User: The target is an ASCH domain-containing protein from the Chlorella clade: MEARAGGQAAAPPVRFALECKRQWAVRILSGEKSLECRRYPPPEELAGHKVWLLAAGGEEGVPSFGDSIPAGASGGELVGWVLFDGAVEWHTAEAFNADAAQHCVPPDSPYAFPASGGDTGPVYGWRVAASCRLPQPLPVPAMQRLVRSVYQAVS

The starting design is a 92-residue helical minibinder: MSRERRRIIRELVGEMEDMNEIFDEFMEEAETEEAKEKLAELFVEFFFEVDEKTDRRDVTLEDAREFIEEIREEMEREIEEVREEDRRRRRR

The predicted pose of the binder on its target:
Amino acid sequence: MEARAGGQAAAPPVRFALECKRQWAVRILSGEKSLECRRYPPPEELAGHKVWLLAAGGEEGVPSFGDSIPAGASGGELVGWVLFDGAVEWHTAEAFNADAAQHCVPPDSPYAFPASGGDTGPVYGWRVAASCRLPQPLPVPAMQRLVRSVYQAVS
Amino acid sequence: MSRERRRIIRELVGEMEDMNEIFDEFMEEAETEEAKEKLAELFVEFFFEVDEKTDRRDVTLEDAREFIEEIREEMEREIEEVREEDRRRRRR
């Protein structure tokens, strides 16, 4: 911090990021939401690593980014990081809705437990063990898709 | 995750929560746009420098505490300078 580099040289490498709609990212970072709901379990690569939240706009359930994200891409920003520690598995809507205070997802959300009559589960609640909000959002760095909505640093 | 790394993370989160509260207060107090911009730059630099220095596998809890304290002390000097300049420009 002694060198006044204008902030551009200070950012640590972002190793992993999770694309997350902004309203849910805010709730994770405030501590209000302690379970992040996904249709897949947390990839093993994330264990023990800070996972940056890449807050995105747009329609819920619709990805904002492709397989490759260029540095400074529009449509998203870094807002903080999360440490995940395992996941809850829900196999019924009843079990899912019983944890609503922790996941904050209402039953009619596209992120809620699927309706009966089709693909009925499981849904995974990634446990938030710790989180840290940035004082100000920052531009997204260059990243490459690891799996689904999870991105990793270009190495 | 090791017990020591959990303690480092808890220390980091607590410090960042404190600094984010302070940041919000100073942003409400600041009247000039220059002060707001400088405060935002300083607090983001603090966040990343602390995060970088504590996010290494060879860092002990004692190391992390020392890094946080050193960075905080330097930051506090810079923050006070920004606040003094903001007060000065308001009285002009």

Where does it sit?

Model: Its first two helices cover a largely hydrophobic patch that includes the target's W52, W81, L83 and the stretch from C132 to P135. Nearby, binder aspartates pair with the target's K50 and R133. The structures and outcomes here are all predictions, with no measurements behind them.

User: Take I to L at position 9, where the isoleucine in helix 1 rests on the target's W81 and L83. How does this variant bind compared with the starting design?

Model: It is predicted to bind far more weakly, with no reliable placement on the target. Leucine is just as hydrophobic but branches farther from the backbone, so shape may matter here.

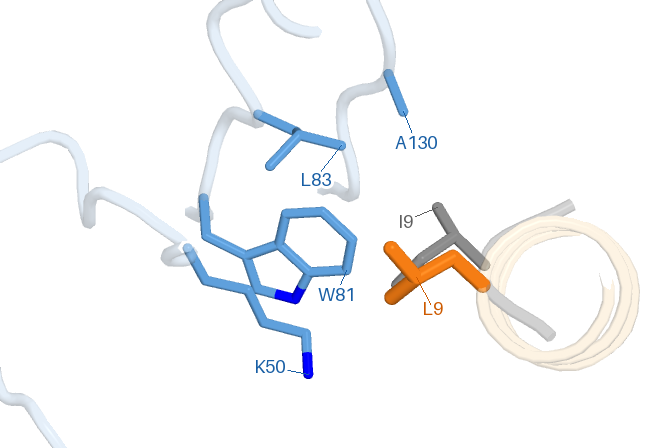
I to L at position 9 near the target's W81 and L83, with the old side chain gray, the new one orange and target residues blue. Only one of the repeated predictions is pictured each time, with dashes for its possible hydrogen bonds; the text follows the consensus of the predictions, so the two can differ.

User: Consider L to P at position 12, E to I at position 41 and D to N at position 51. L12 touches the target's W81, and E41 has no steady contact. D51 forms a salt bridge with the target's K50 and a hydrogen bond to W81. Do these mutations impair binding?

Model: Yes, predicted binding is severely impaired, and no dependable pose emerges. Proline tends to break helices and asparagine lacks the charge for a salt bridge, but their effects can't be separated.

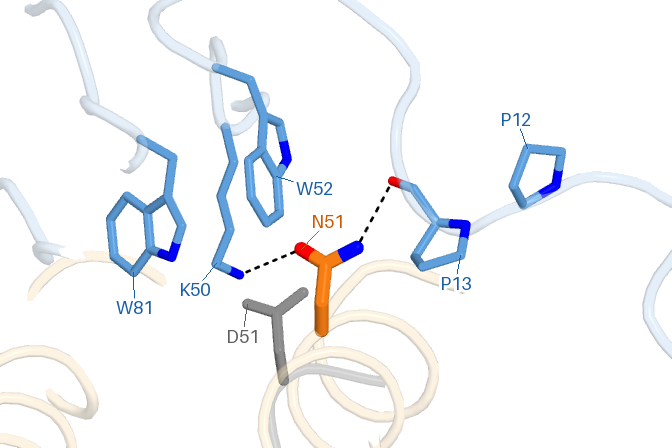
D to N at position 51, with the target's K50, W52 and W81.

User: F47, in helix 2, lies against the target's W52, W81, C132, L134 and P135. With F to Q at position 47, is binding tightened or loosened?

Model: Greatly loosened, by the look of the prediction, which leaves the placement uncertain. A polar amide is probably a poor substitute for an aromatic ring amid these hydrophobic side chains.

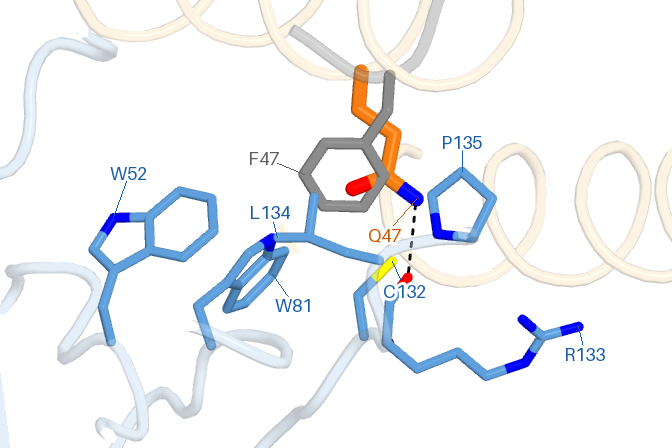
F to Q at position 47, with the target's W52, W81 and C132 to P135.

User: Next are F to W at position 47, D to P at position 55 and R to L at position 89. F47 fills that patch, loop residue D55 pairs with the target's K50, and R89 has no steady contact. Does affinity improve?

Model: No, predicted affinity drops sharply, and the complex is not reliably modelled. Proline removes a charge and constrains the loop, while tryptophan needs more room, but no single mutation can be blamed.

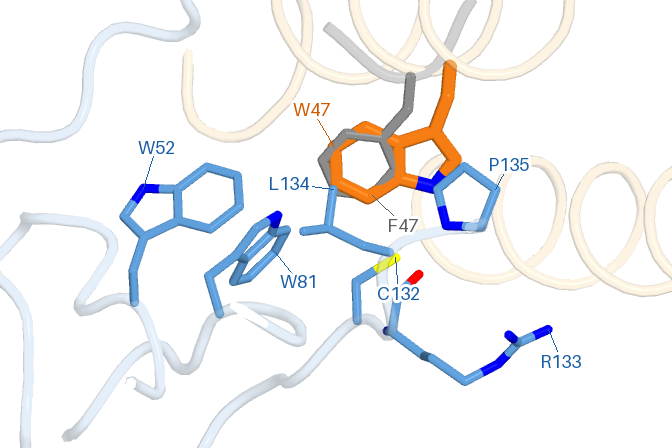
F to W at position 47, with the target's W52, W81 and C132 to P135.

User: Take L to V at position 12, N to D at position 20 and E to R at position 74. On the target, L12 touches W81, N20 lies against R133 and hydrogen-bonds to its backbone, and E74 touches M1. Is this variant a poorer binder?

Model: Yes, a much poorer one in the prediction. V12 only grazes W81, D20 trades the backbone bond for a salt bridge with R133, and R74 finds no steady partner. The binder's F48 gains the target's P13 but loses L134, F47 loses P135, and D55 loses its salt bridge. The new charge pair apparently cannot offset the losses.

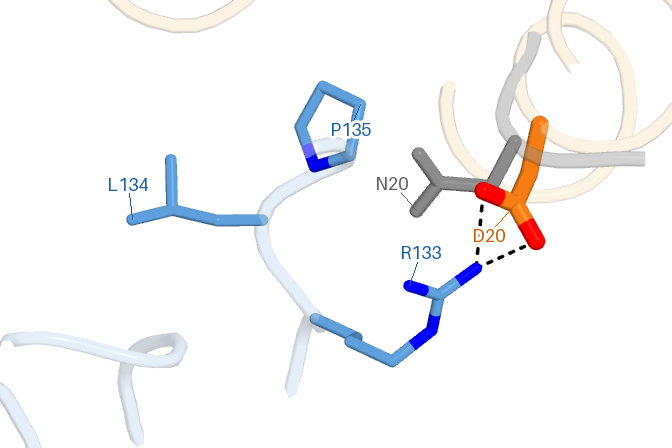
N to D at position 20, with the target's R133, L134 and P135.

User: Now F to Y at position 23, E to A at position 45 and F to W at position 47. F23 rests on the target's P135 and Q136, E45 brushes its G6 and G7, and F47 fills the hydrophobic patch. How does this compare with the starting design?

Model: It is predicted to bind more weakly. Y23 keeps P135 and hydrogen-bonds to Q136, while W47 keeps the phenylalanine's partners and adds a hydrogen bond to the backbone of the target's R133. A45 has no steady contact, and the binder's D55 loses its salt bridge to K50. With gains and losses mixed, the cause is unclear.

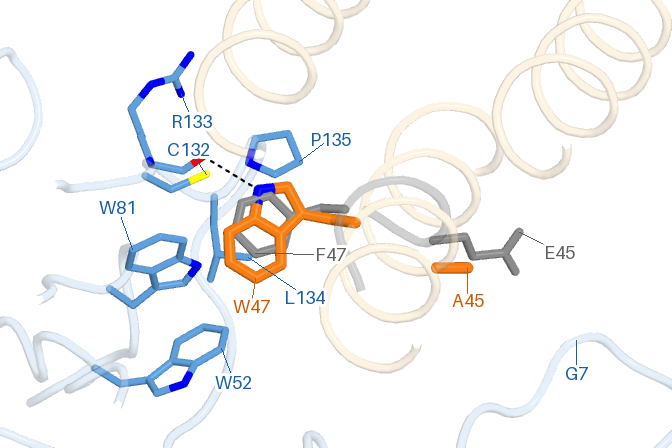
F to W at position 47 and E to A at position 45, with the target's G7, W52, W81 and R133.

User: The binder's R5 hydrogen-bonds to the backbone of the target's G48. Does R to N at position 5 impair binding?

Model: Yes, heavily, according to the prediction, and no trustworthy pose remains. Asparagine may be too short to reach G48, and it also favors helices less than arginine does.

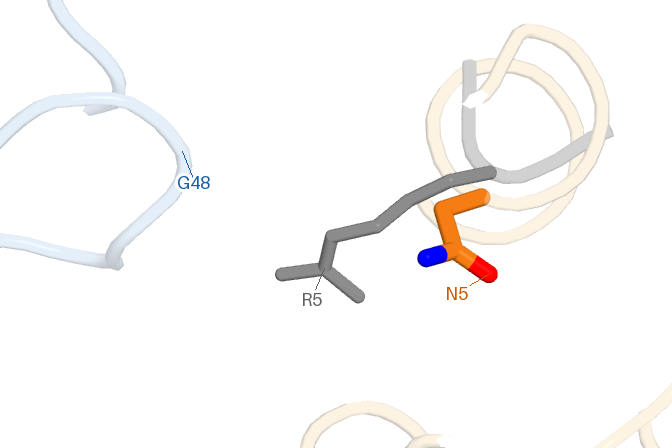
R to N at position 5 near the target's G48, with the variant laid onto the earlier design's pose.

User: Take F to Q at position 23, F to T at position 47 and D to S at position 51. The phenylalanines flank the target's P135, and D51 bonds to its K50 and W81. Is binding tightened or loosened?

Model: Much loosened, as modelled, with no clear docking position. Losing both rings and the charge plausibly strips away much of the interface, though each mutation's share is unknown.

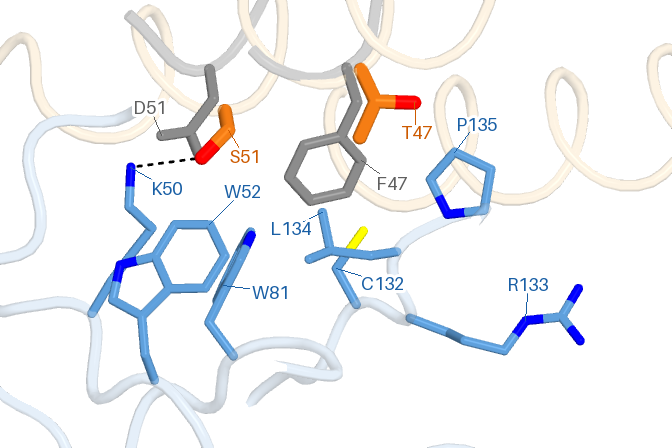
F to T at position 47 and D to S at position 51, with the target's K50, W52, W81 and P135.

User: Consider D to N at position 24, L to M at position 42 and M to K at position 75. D24 forms a salt bridge with the target's R133, and the others have no steady target contact. Does affinity improve?

Model: No, computed affinity falls steeply and the pose is uncertain. Neutralizing D24 could be responsible, but the other mutations might also disturb the binder's own fold.

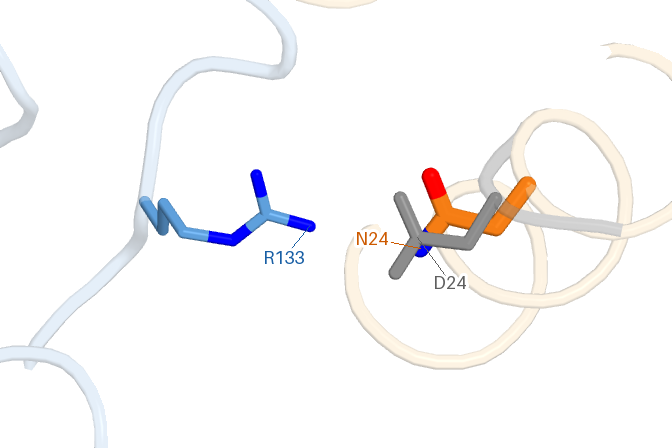
D to N at position 24 near the target's R133, with the variant laid onto the earlier design's pose.

User: E70, in helix 3, has no steady target contact. Does E to R at position 70 make a poorer binder?

Model: No, it is predicted to be a better one, and it becomes the best design so far. R70 has no steady contact either, but the pose shifts. The binder's V13 and T54 now touch the target's W81, and T54 hydrogen-bonds to K50, while L12 leaves W81 and N20 leaves R133. The charge reversal may act indirectly; the contacts don't show how.

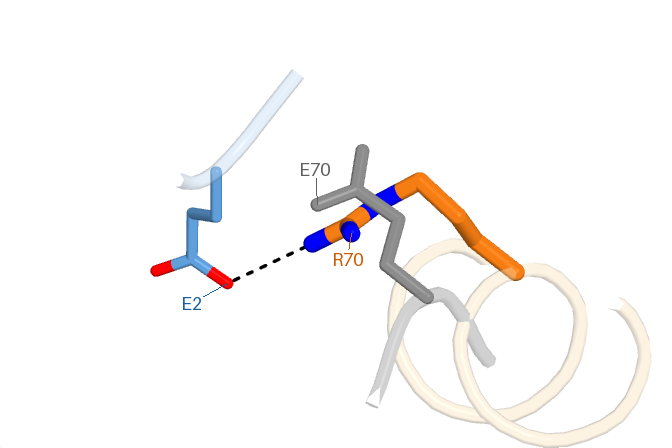
E to R at position 70, with the target's E2.

User: On that design, take E to K at position 31, V to L at position 44 and F to W at position 47. E31 and V44 have no steady contact, and F47 now touches the target's C132, L134 and P135. How does this variant compare?

Model: It is predicted to bind more tightly, and all three mutations carry forward. K31 has no steady contact. L44 reaches the target's P135, and W47 adds W52 and R133, hydrogen-bonding to the latter's backbone. The binder's N20 regains R133 and V13 gains C132, while its M1, F43 and T54 lose contact with L83, P135 and W81, respectively.

The larger side chains may fill the shifted interface better. Since W47 also appears in weaker variants, any benefit from it probably depends on its surroundings.

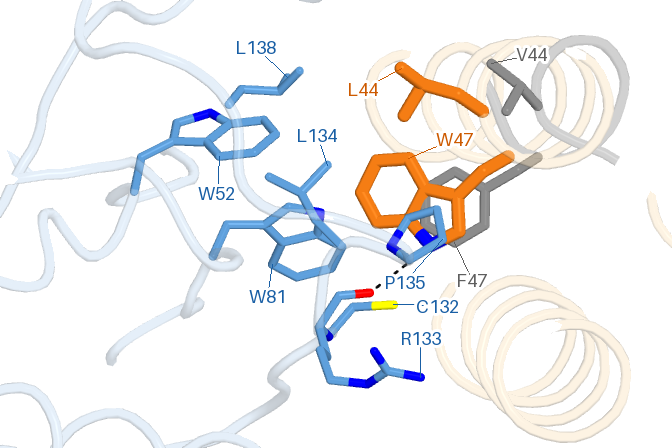
F to W at position 47 and V to L at position 44, with the target's W52, R133 and P135.

User: Next come M to Y at position 27, A to I at position 35 and D to L at position 55. M27 and A35 have no steady contact, and D55 forms a salt bridge with the target's K50. Do they impair binding?

Model: No, predicted binding improves, making this the best design so far. Y27 hydrogen-bonds to the target's Q136, L55 lies against K50, and I35 has no steady contact. Tyrosine's reach may extend the interface, and leucine may suit the lysine's hydrocarbon stem. Neither is isolated, but that salt bridge seems dispensable here.

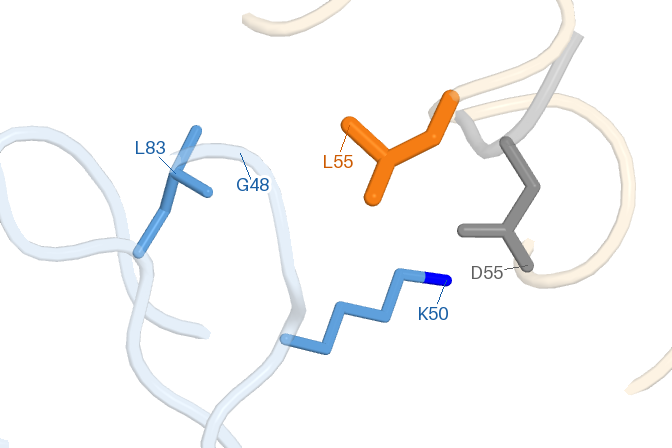
D to L at position 55, with the target's G48, K50 and L83.

User: Now V to P at position 13, E to M at position 41 and F to N at position 46. On the target, V13 touches W81 and C132, E41 skims Q8, and F46 lies against R4. Is binding tightened or loosened?

Model: Strongly loosened in the prediction, without a credible pose. Proline may distort helix 1 where it meets the target, and asparagine gives up the ring beside R4. Either could contribute.

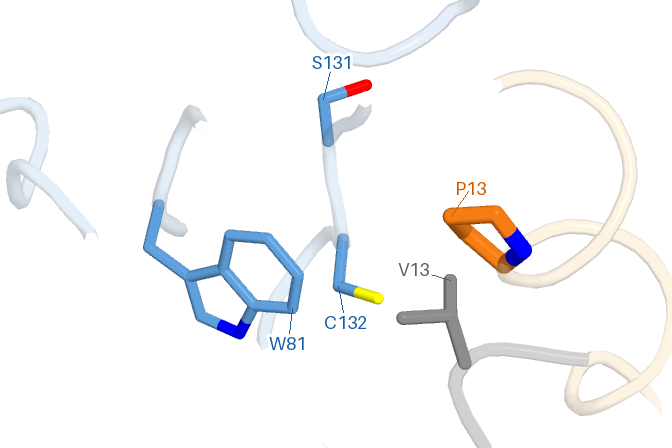
V to P at position 13, with the target's W81, S131 and C132.

User: Take E to I at position 41, E to Y at position 45 and E to L at position 74. E45 and E74 both form salt bridges with the target's R4. E45 also hydrogen-bonds to its Q8, which E41 skims. Does affinity improve?

Model: No, predicted affinity is far lower, and the placement is unreliable. Removing these glutamates together probably deprives R4 of much of its complementary charge.

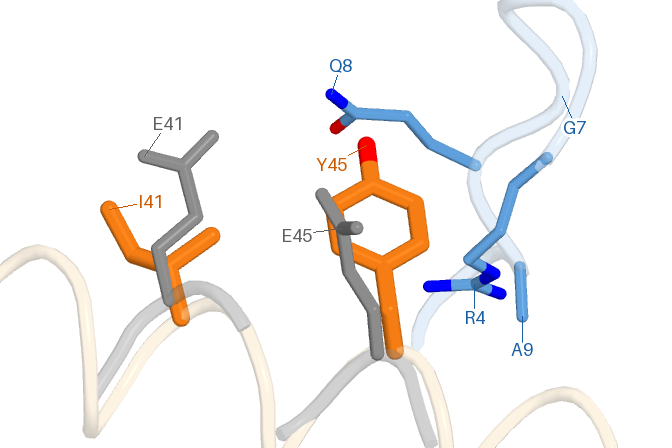
E to Y at position 45 and E to I at position 41 near the target's R4 and Q8, with the variant laid onto the earlier design's pose.

User: The binder's F48 touches the target's A11, P12 and L138. Is F to Y at position 48 a poorer binder than the best design so far?

Model: No, it is predicted to be about equivalent, and F48 stays. Y48 keeps A11 and P12 and trades L138 for A10, suggesting room for either ring.

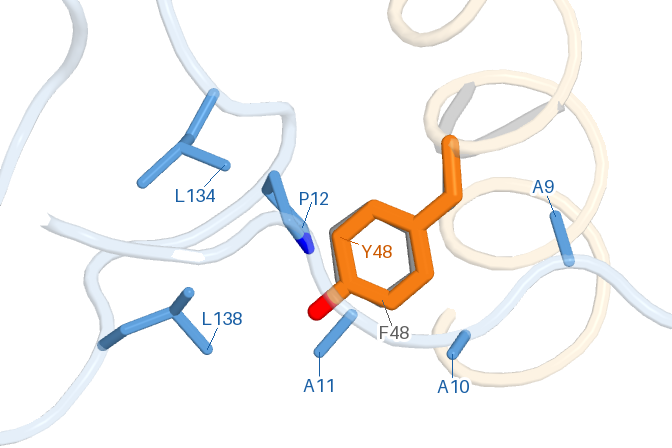
F to Y at position 48, with the target's A10, A11, P12 and L138.

User: Which design is best overall?

Model: The one carrying Y27, K31, I35, L44, W47, L55 and R70, which has a confidently modelled interface and is predicted to bind far better than the start: MSRERRRIIRELVGEMEDMNEIFDEFYEEAKTEEIKEKLAELFLEFWFEVDEKTLRRDVTLEDAREFIERIREEMEREIEEVREEDRRRRRR

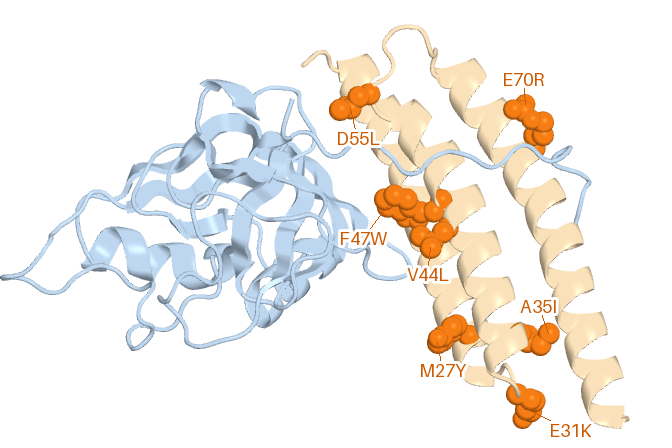
The final complex, with the target pale blue, the binder pale orange and side chains that differ from the start as orange spheres.

User: What does this target want from a binder?

Model: The predictions favor a hydrophobic center with an aromatic ring at binder position 47, set among the target's W52, W81 and C132 to P135. Around it, binder V13 and M16 cover C132, F23 and L44 cover P135, and either phenylalanine or tyrosine at position 48 meets P12.

At the edges, they favor acidic partners for the target's basic residues: D24 for R133, D51 for K50, and E45, E49 and E74 for R4. The binder's N20 and Y27 add hydrogen bonds to R133 and Q136, and position 55 can be hydrophobic. Much of this rests on combined mutations, so individual contributions are uncertain.

They also favor keeping the binder's R5 and I9, both sensitive in the starting design, and R70, which helps without a steady contact. They disfavor polar replacements for the ring at position 47, prolines in helix 1, and stripping away the acidic partners of the target's R4, K50 and R133.